The target is the fungal large ribosomal subunit protein uL11m.

Target sequence: MASTRTTIIKLIVPAGKATPTPPIGPALGARGLKSIDFCKEFNARTAGWMPNTPVPCKITVTPQRTFTFTIHTPPTSWLISKTLDLEKGSSSPLHDIKGQLSLKHIYEIAKLKSTDPSLQGIELLSLCKSVIGTAKSMGVKVVP

Starting binder sequence: DEEYEKRFRKMSLEEAKKEMLEVLMRMELYARFAGDLSEEEIEESKRLKIQAKILRRIIEERQ

In silico complex, binder last:
Amino acid sequence: MASTRTTIIKLIVPAGKATPTPPIGPALGARGLKSIDFCKEFNARTAGWMPNTPVPCKITVTPQRTFTFTIHTPPTSWLISKTLDLEKGSSSPLHDIKGQLSLKHIYEIAKLKSTDPSLQGIELLSLCKSVIGTAKSMGVKVVP
Amino acid sequence: DEEYEKRFRKMSLEEAKKEMLEVLMRMELYARFAGDLSEEEIEESKRLKIQAKILRRIIEERQ
Repeated sequence: MASTRTTIIKLIVPAGKATPTPPIGPALGARGLKSIDFCKEFNARTAGWMPNTPVPCKITVTPQRTFTFTIHTPPTSWLISKTLDLEKGSSSPLHDIKGQLSLKHIYEIAKLKSTDPSLQGIELLSLCKSVIGTAKSMGVKVVP
Repeated sequence: DEEYEKRFRKMSLEEAKKEMLEVLMRMELYARFAGDLSEEEIEESKRLKIQAKILRRIIEERQ
């Protein structure tokens, strides 16, 4: 075990459903940690979230074989996809219909993203532009 | 690049859309923690960008 370096592990973990299976178990086990300890704490902290929501997680492992972690807002592409799934309740989709996302939806996603510790200091307008960019990459039309 | 295109063109539209979502999620993970990436993760980020471009083209062709 290299005792002089902090290691950063970056994972996407399903909310409330973390288990000691790959990739979590091997990633933490290689550093001398019990992955079940991470899973229990992660699941406790995400208990109020919709189950199976993908949660970006940054795990900091100390040379003393302890860890801390931060949880982050779900990926923008997932949020857009989830929003579109909820809007599919419409009874009249036509051929060639691409998903559409309103500016209100863009704003709400950006507002959620602004609570992310890794995105602090970024203007809400800039977050909106980022969400629009992700939607464009997905082929989703942005409407007023 | 050519290997990605072969693989993605064998996918149905639904499969390609799901793959695109996975690619974009992983791209965002690496972008969010850019200061903490290993050399291998940096290279994977570059490969993900290539995959996303190819997938977007294929999905647009089929919609």

All structures here are computed, so every effect on binding is a prediction rather than a measurement.

Step 1 introduces E28Y and E41V into the binder, and the pair is predicted to be strongly deleterious. In the starting design, binder Glu28 on helix 2 hydrogen bonds to target Thr76 and forms a salt bridge with target Lys113, while Glu41 on helix 3 pairs with target Lys10. Neither tyrosine nor valine can supply the negative charge, which may explain why the variant cannot be placed reliably on the target. The starting design remains the current lead.

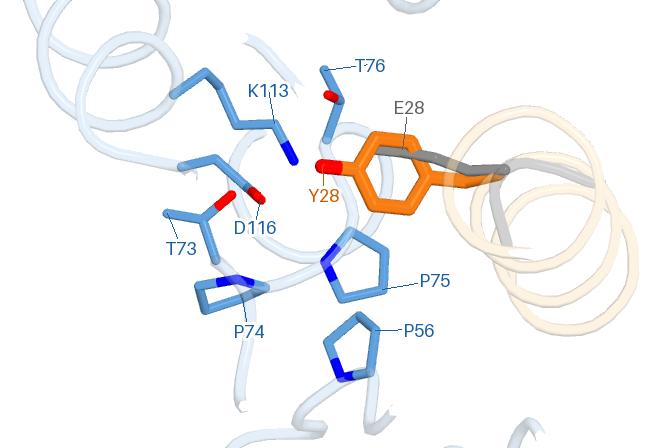
E28Y is overlaid on the earlier pose near target Pro75, Thr76 and Lys113, with the old side chain gray, the new one orange and target residues blue. These views use one predicted model apiece and draw its polar contacts as dashes; the description keeps to bonds found in a majority of the models.

Step 2 combines L29G with R32M, and the modelled interface deteriorates sharply. Binder Leu29 normally rests against target Lys10, Leu11, Ile12 and Pro56, and Arg32 forms a salt bridge with target Asp116. The variant has no dependable binding mode. Glycine removes a hydrophobic side chain and tends to destabilize helices, a plausible cause, although its effect cannot be separated from that of the methionine.

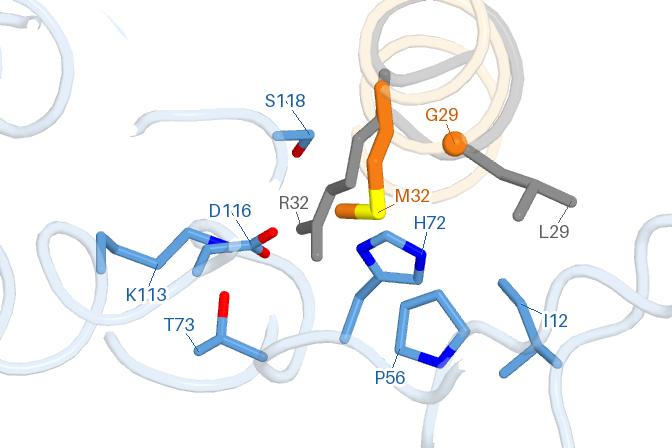
L29G and R32M are shown with target Ile12, Pro56, His72 and Asp116.

In step 3, M20S, E41D and Q63N give what is expected to be a much weaker binder. Binder Met20 only grazes target Ser137, and Gln63 has no consistent partner. Shortening Glu41 could strain its salt bridge with target Lys10, but these modest contacts do not readily explain why the variant's placement becomes so uncertain.

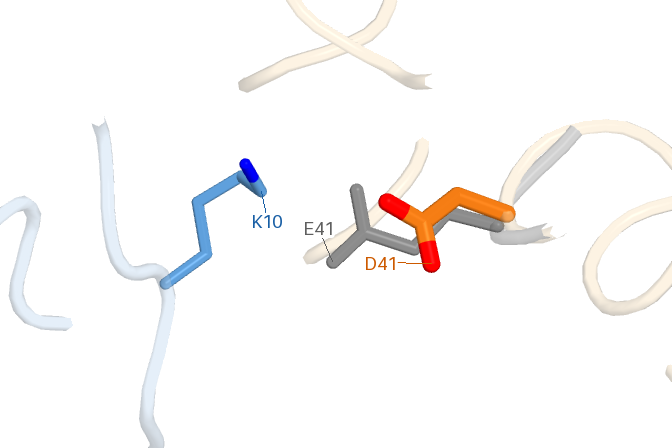
E41D is overlaid on the earlier pose beside target Lys10.

Step 4 tests E28V with F33Q, a combination predicted to be highly deleterious. Valine cannot reproduce the side-chain hydrogen bonds from binder Glu28 to target Thr76. Glutamine, in turn, lacks the aromatic face that Phe33 lays against target Lys10, Lys58 and His72. Either loss could be why no well-defined complex emerges.

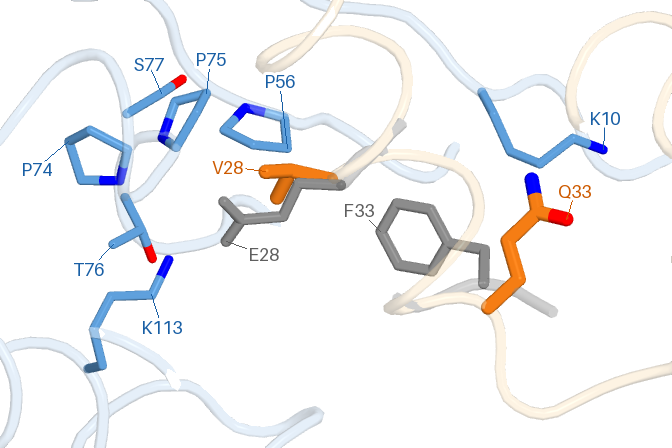
E28V and F33Q are overlaid on the earlier pose near target Lys10, Pro56, Pro75 and Thr76.

Step 5 makes M25Q, L29M and R32L, which together are predicted to be neutral. Binder Gln25 keeps target Pro75 but loses Pro54 and Trp78, and Met29 retains the old leucine's partners except target Pro56. Binder Leu32 gives up the salt bridge to target Asp116 while gaining nonpolar contact with Pro56 and Leu119. Gains and losses may roughly cancel, and the mutations are not kept.

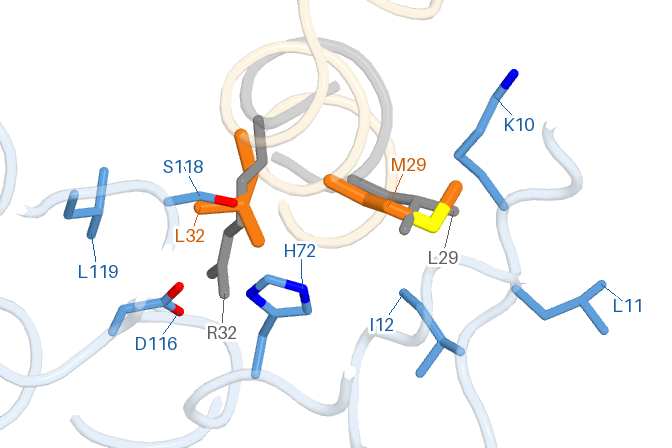
R32L and L29M appear with target Lys10, Ile12, His72 and Leu119.

With R32L and L37E in step 6, the modelled interface fares about the same as that of the current lead. Binder Leu32 again settles against target Pro56, His72, Ser118 and Leu119, whereas Glu37 only brushes the target Lys10 that Leu37 lay against. The arginine's salt bridge thus appears dispensable when leucine takes its place. Neither mutation is carried forward.

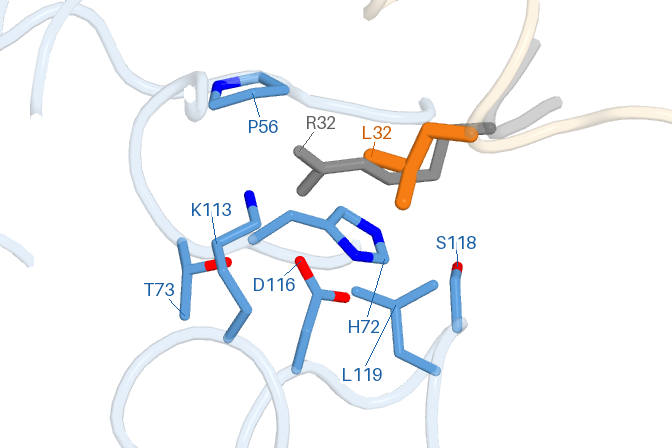
R32L is shown among target Pro56, His72, Asp116, Ser118 and Leu119.

Step 7 pairs L21I with K49W and is expected to yield a far weaker binder. Binder Leu21 lies against target Ser77 and Ser81, while Lys49 makes no lasting target contact. A β-branched isoleucine might fit poorly, or tryptophan might disturb the binder's helix 3, but without a reliable model of the complex the cause remains open.

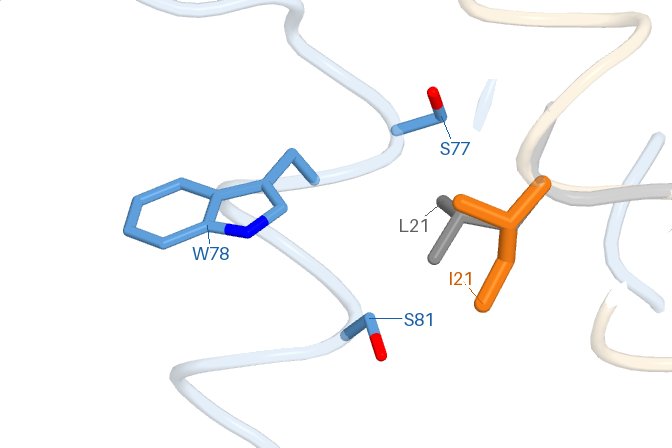
L21I is overlaid on the earlier pose beside target Ser77, Trp78 and Ser81.

The mutations of step 8, E28R and R56H, are predicted to be severely deleterious. Binder Arg56 only skims target Lys136 and Ser137, so position 28 is the likelier reason that the variant finds no clear docking position. Arginine there would bring positive charge toward target Lys113, and its side chain cannot accept a hydrogen bond from the target backbone at Thr76.

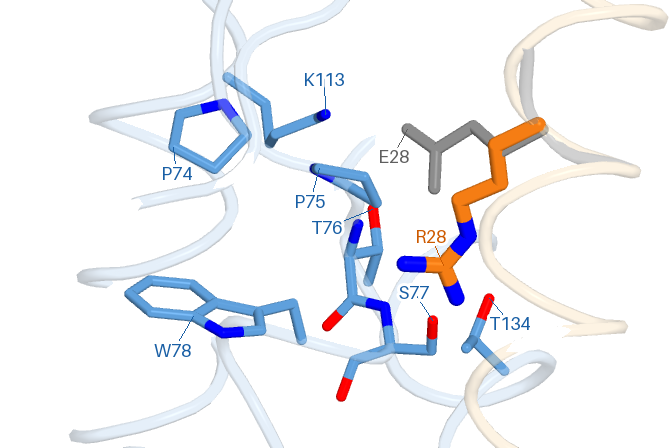
E28R is overlaid on the earlier pose near target Pro75, Thr76 and Lys113.

Step 9 introduces M20F and R26Q, and the modelled interface improves. Where binder Met20 hardly reached target Ser137, Phe20 now rests on target Met138, a favorable kind of pairing between an aromatic ring and a sulfur-containing side chain. Binder Gln26 makes only slight contact with target Ile12. Elsewhere, binder Lys17 gains target Ile97, Leu21 gains target Trp78, and Glu28 adds a hydrogen bond to the backbone of target Ser77. Phenylalanine offers the more visible explanation, though it is not tested alone. Both mutations enter the current lead.

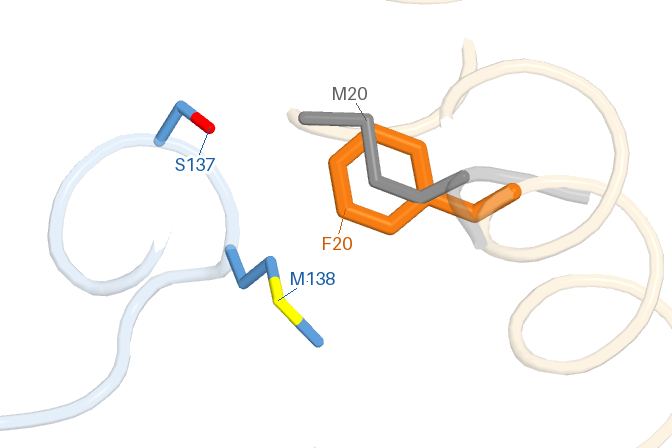
M20F is shown with target Ser137 and Met138.

In step 10, M25V, E28Q and Q63F make the modelled interface deteriorate greatly. In the current lead, binder Met25 spans target Pro54, Pro75 and Trp78, Glu28 bonds to the target backbone at Thr76 and Ser77, and Gln63 touches target Lys98. Valine has less reach than methionine, and a neutral amide is a weaker hydrogen bond acceptor than a carboxylate. Both differences may contribute to the loss of a defined binding mode.

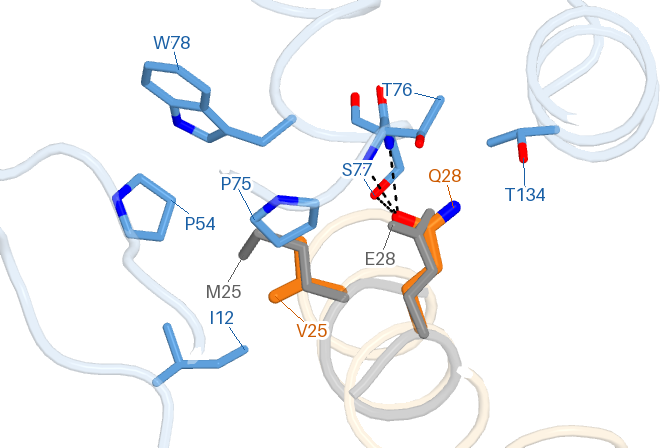
E28Q and M25V appear with target Pro54, Pro75, Thr76, Ser77 and Trp78.

Step 11 combines R7M with R32L and is predicted to be beneficial. Binder position 7, on helix 1, has no stable target contact before or after. Leu32 preserves the arginine's contacts with target Pro56, His72 and Ser118, and binder Phe33 gains target Cys57. The polar bonds to target Thr73 and Asp116 disappear, but so does a likely repulsion from target Lys113. Because R32L was part of neutral combinations in steps 5 and 6, any benefit may depend on the surrounding sequence. The current lead takes both mutations.

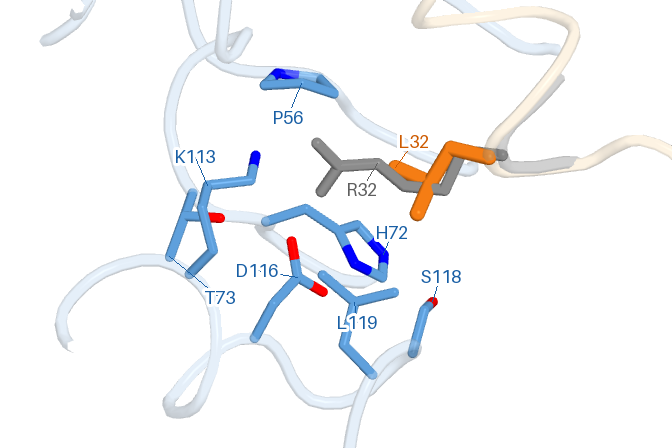
R32L is shown with target Pro56, His72, Lys113, Asp116 and Ser118.

Step 12 makes E28S, E41W and R56F, and the product is expected to be a much weaker binder. Serine is probably too short to reach target Thr76 and Ser77 as binder Glu28 does. Tryptophan cannot keep the salt bridge to target Lys10, and phenylalanine cannot make the hydrogen bonds that binder Arg56 now donates to the target backbone at Lys136 and Ser137. With these polar groups removed together, the variant cannot be positioned with any certainty.

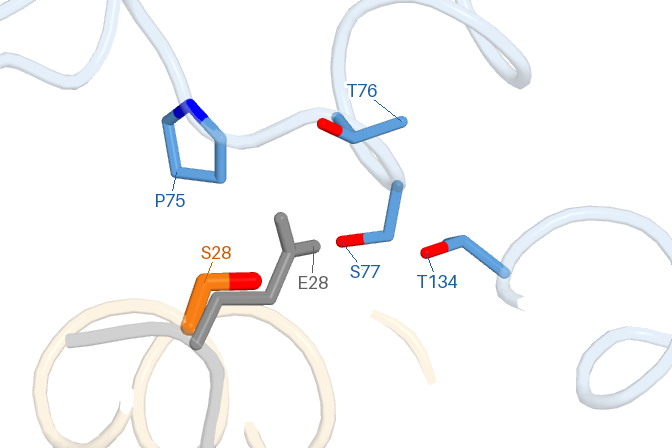
E28S is overlaid on the earlier pose near target Pro75, Thr76 and Ser77.

E28R, L32Y and Q63Y, tried in step 13, are predicted to be strongly deleterious. As in step 8, a charge reversal at binder position 28 accompanies an unresolved complex. Tyrosine may also be too bulky for the space beside target Pro56 and His72, whereas binder Gln63 has only marginal contacts to lose.

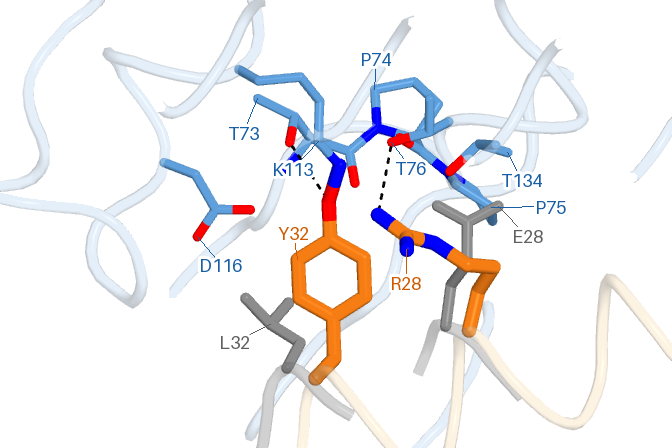
L32Y and E28R appear with target Thr73, Thr76, Lys113 and Asp116.

Step 14 brings in K6R, L24N and E28D, giving what is expected to be a stronger binder. Binder Asp28 keeps the carboxylate on a shorter side chain and still hydrogen bonds to the target backbone at Thr76 and Ser77, as well as to the Ser77 side chain. Asn24 gives up the leucine's packing against target Ser77 and Met138, but both it and binder Met25 now make backbone hydrogen bonds to Ser77. Binder Phe33 also gains target Pro56, and Arg56 gains target Met138, while position 6 has no steady partner. The shorter acid may let helix 2 sit closer, although no single mutation is isolated. All three join the current lead.

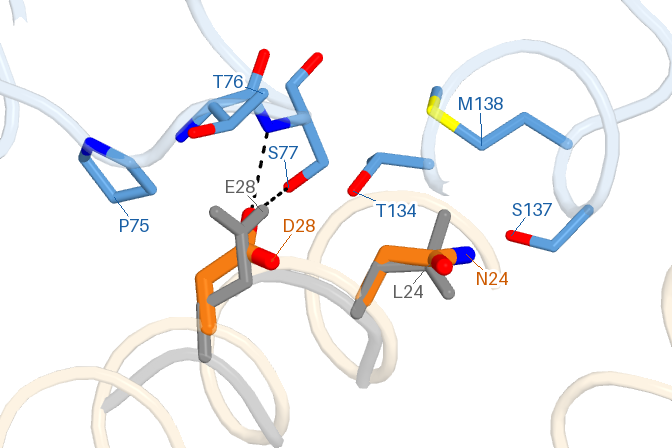
E28D and L24N are shown with target Pro75, Thr76, Ser77 and Met138.

After M25F, L29T and L32A in step 15, the modelled interface deteriorates markedly. These binder positions cover a largely nonpolar target surface that includes Ile12, Pro54, Pro56, Pro75 and Leu119. Threonine and alanine probably underfill it, and a rigid ring may not fit where flexible Met25 does. No trustworthy pose is available to distinguish these possibilities.

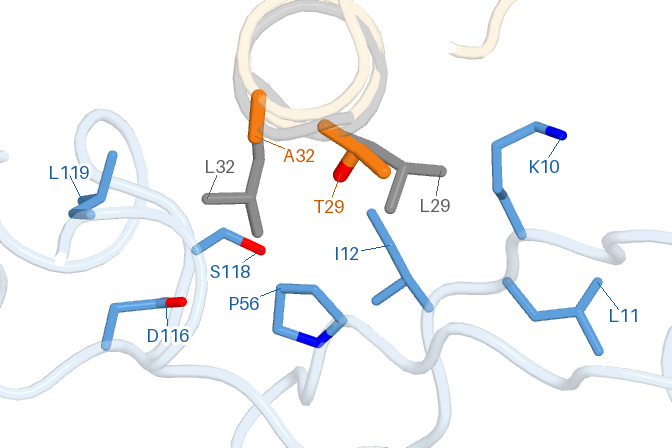
L32A and L29T are overlaid on the earlier pose near target Ile12, Pro56 and Leu119.

Step 16 tests L21F, D28E and L32F, which are predicted to be highly deleterious. Binder Phe21 reaches target Leu94, His95 and Ile97 but leaves Trp78, and Phe32 exchanges target Pro56 for Asp116. Glu28 retains the acid's hydrogen bonds, yet binder Asn24 and Met25 lose their backbone bonds to target Ser77, and Met25 loses target Pro75. The larger side chains seem to prop the helix away from the target, so new contacts need not mean a better fit.

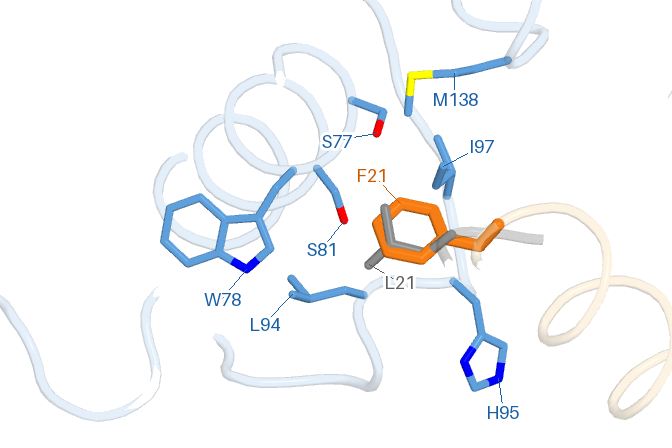
L21F is shown with target Ser77, Trp78, Ser81, Leu94, His95 and Ile97.

Step 17 applies M25V and Q26V, and a far weaker binder is expected. Binder Gln26 has only a glancing contact with target Ile12, whereas Met25 reaches target Pro54, Pro75 and Trp78. As in step 10, a variant with Val25 lacks a convincing placement. Lost reach is one plausible cause, and adjacent β-branched residues may also weaken helix 2.

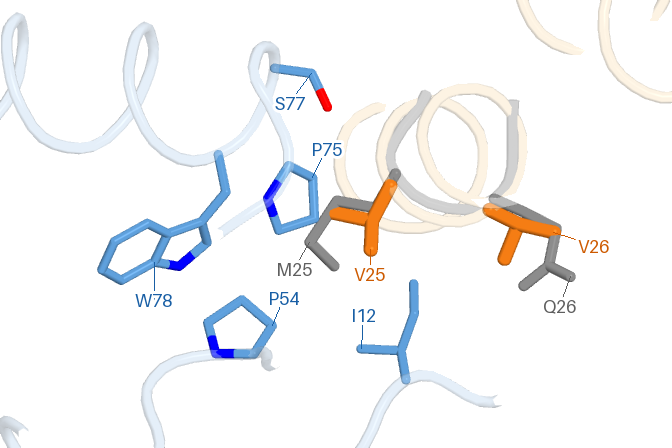
M25V and Q26V are overlaid on the earlier pose near target Ile12, Pro54, Pro75 and Trp78.

In step 18, M25Q, F33A and D36E are predicted to be severely deleterious. Gln25 was tolerated in the combination of step 5, which points toward the other mutations as the source of this poorly defined complex. Alanine removes the binder ring that contacts target Lys10, Pro56, Cys57, Lys58 and His72, and lengthening binder Asp36 may misalign its salt bridge with target Lys58. The current lead is unchanged.

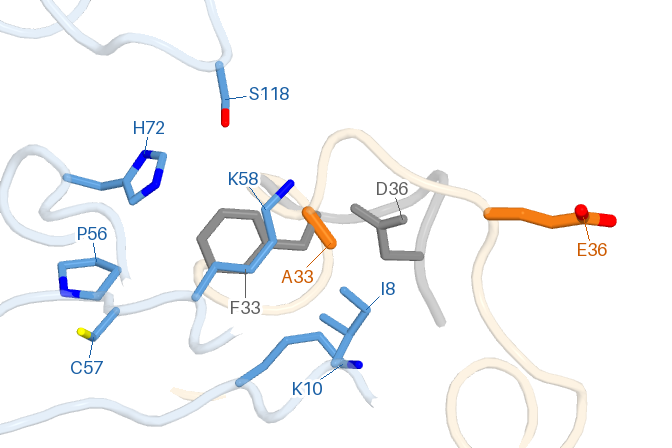
F33A and D36E are overlaid on the earlier pose near target Lys10, Pro56, Lys58 and His72.

The best design overall is the one from step 14, which carries K6R, R7M, M20F, L24N, R26Q, E28D and R32L. Its interface is modelled with confidence, and it is expected to be a much stronger binder than the starting design.

Final binder sequence: DEEYERMFRKMSLEEAKKEFLEVNMQMDLYALFAGDLSEEEIEESKRLKIQAKILRRIIEERQ

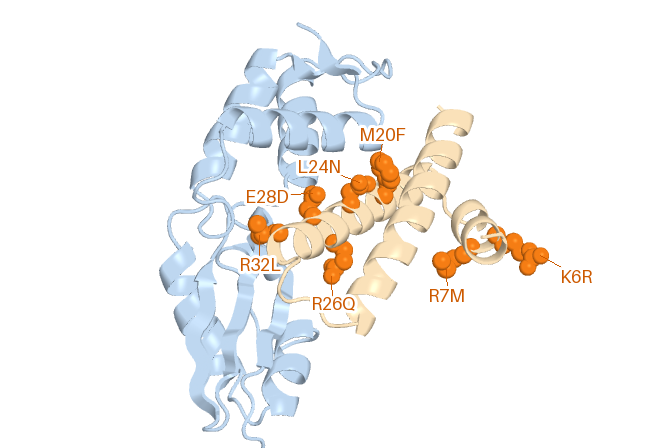
The final complex shows the target in pale blue and the binder in pale orange, with side chains that differ from the start as orange spheres.

Against this target, the predictions favor a binder helix that presents one acidic residue within a mostly hydrophobic face. That acid, at position 28, accepts hydrogen bonds from target Thr76 and Ser77. Glutamate serves, and aspartate accompanied by Asn24 appears in the best design. Around it, the favored binder has Phe20 against target Met138, Leu21 and a long, flexible Met25 against target Trp78, and Leu29, Leu32 and aromatic Phe33 around target Pro56. At the edges, binder Asp36 and Glu41 pair with target Lys58 and Lys10 respectively, and binder Arg56 bonds to the target backbone at Lys136 and Ser137.

Because the mutations come in groups, the cautions about individual binder positions are inferences. The predictions disfavor a neutral or positive residue at 28, valine at 25, small or polar replacements at 29 and 33, and aromatic bulk added at 21 and 32 together. They also favor keeping Glu41, since every variant that alters it is expected to bind far more weakly.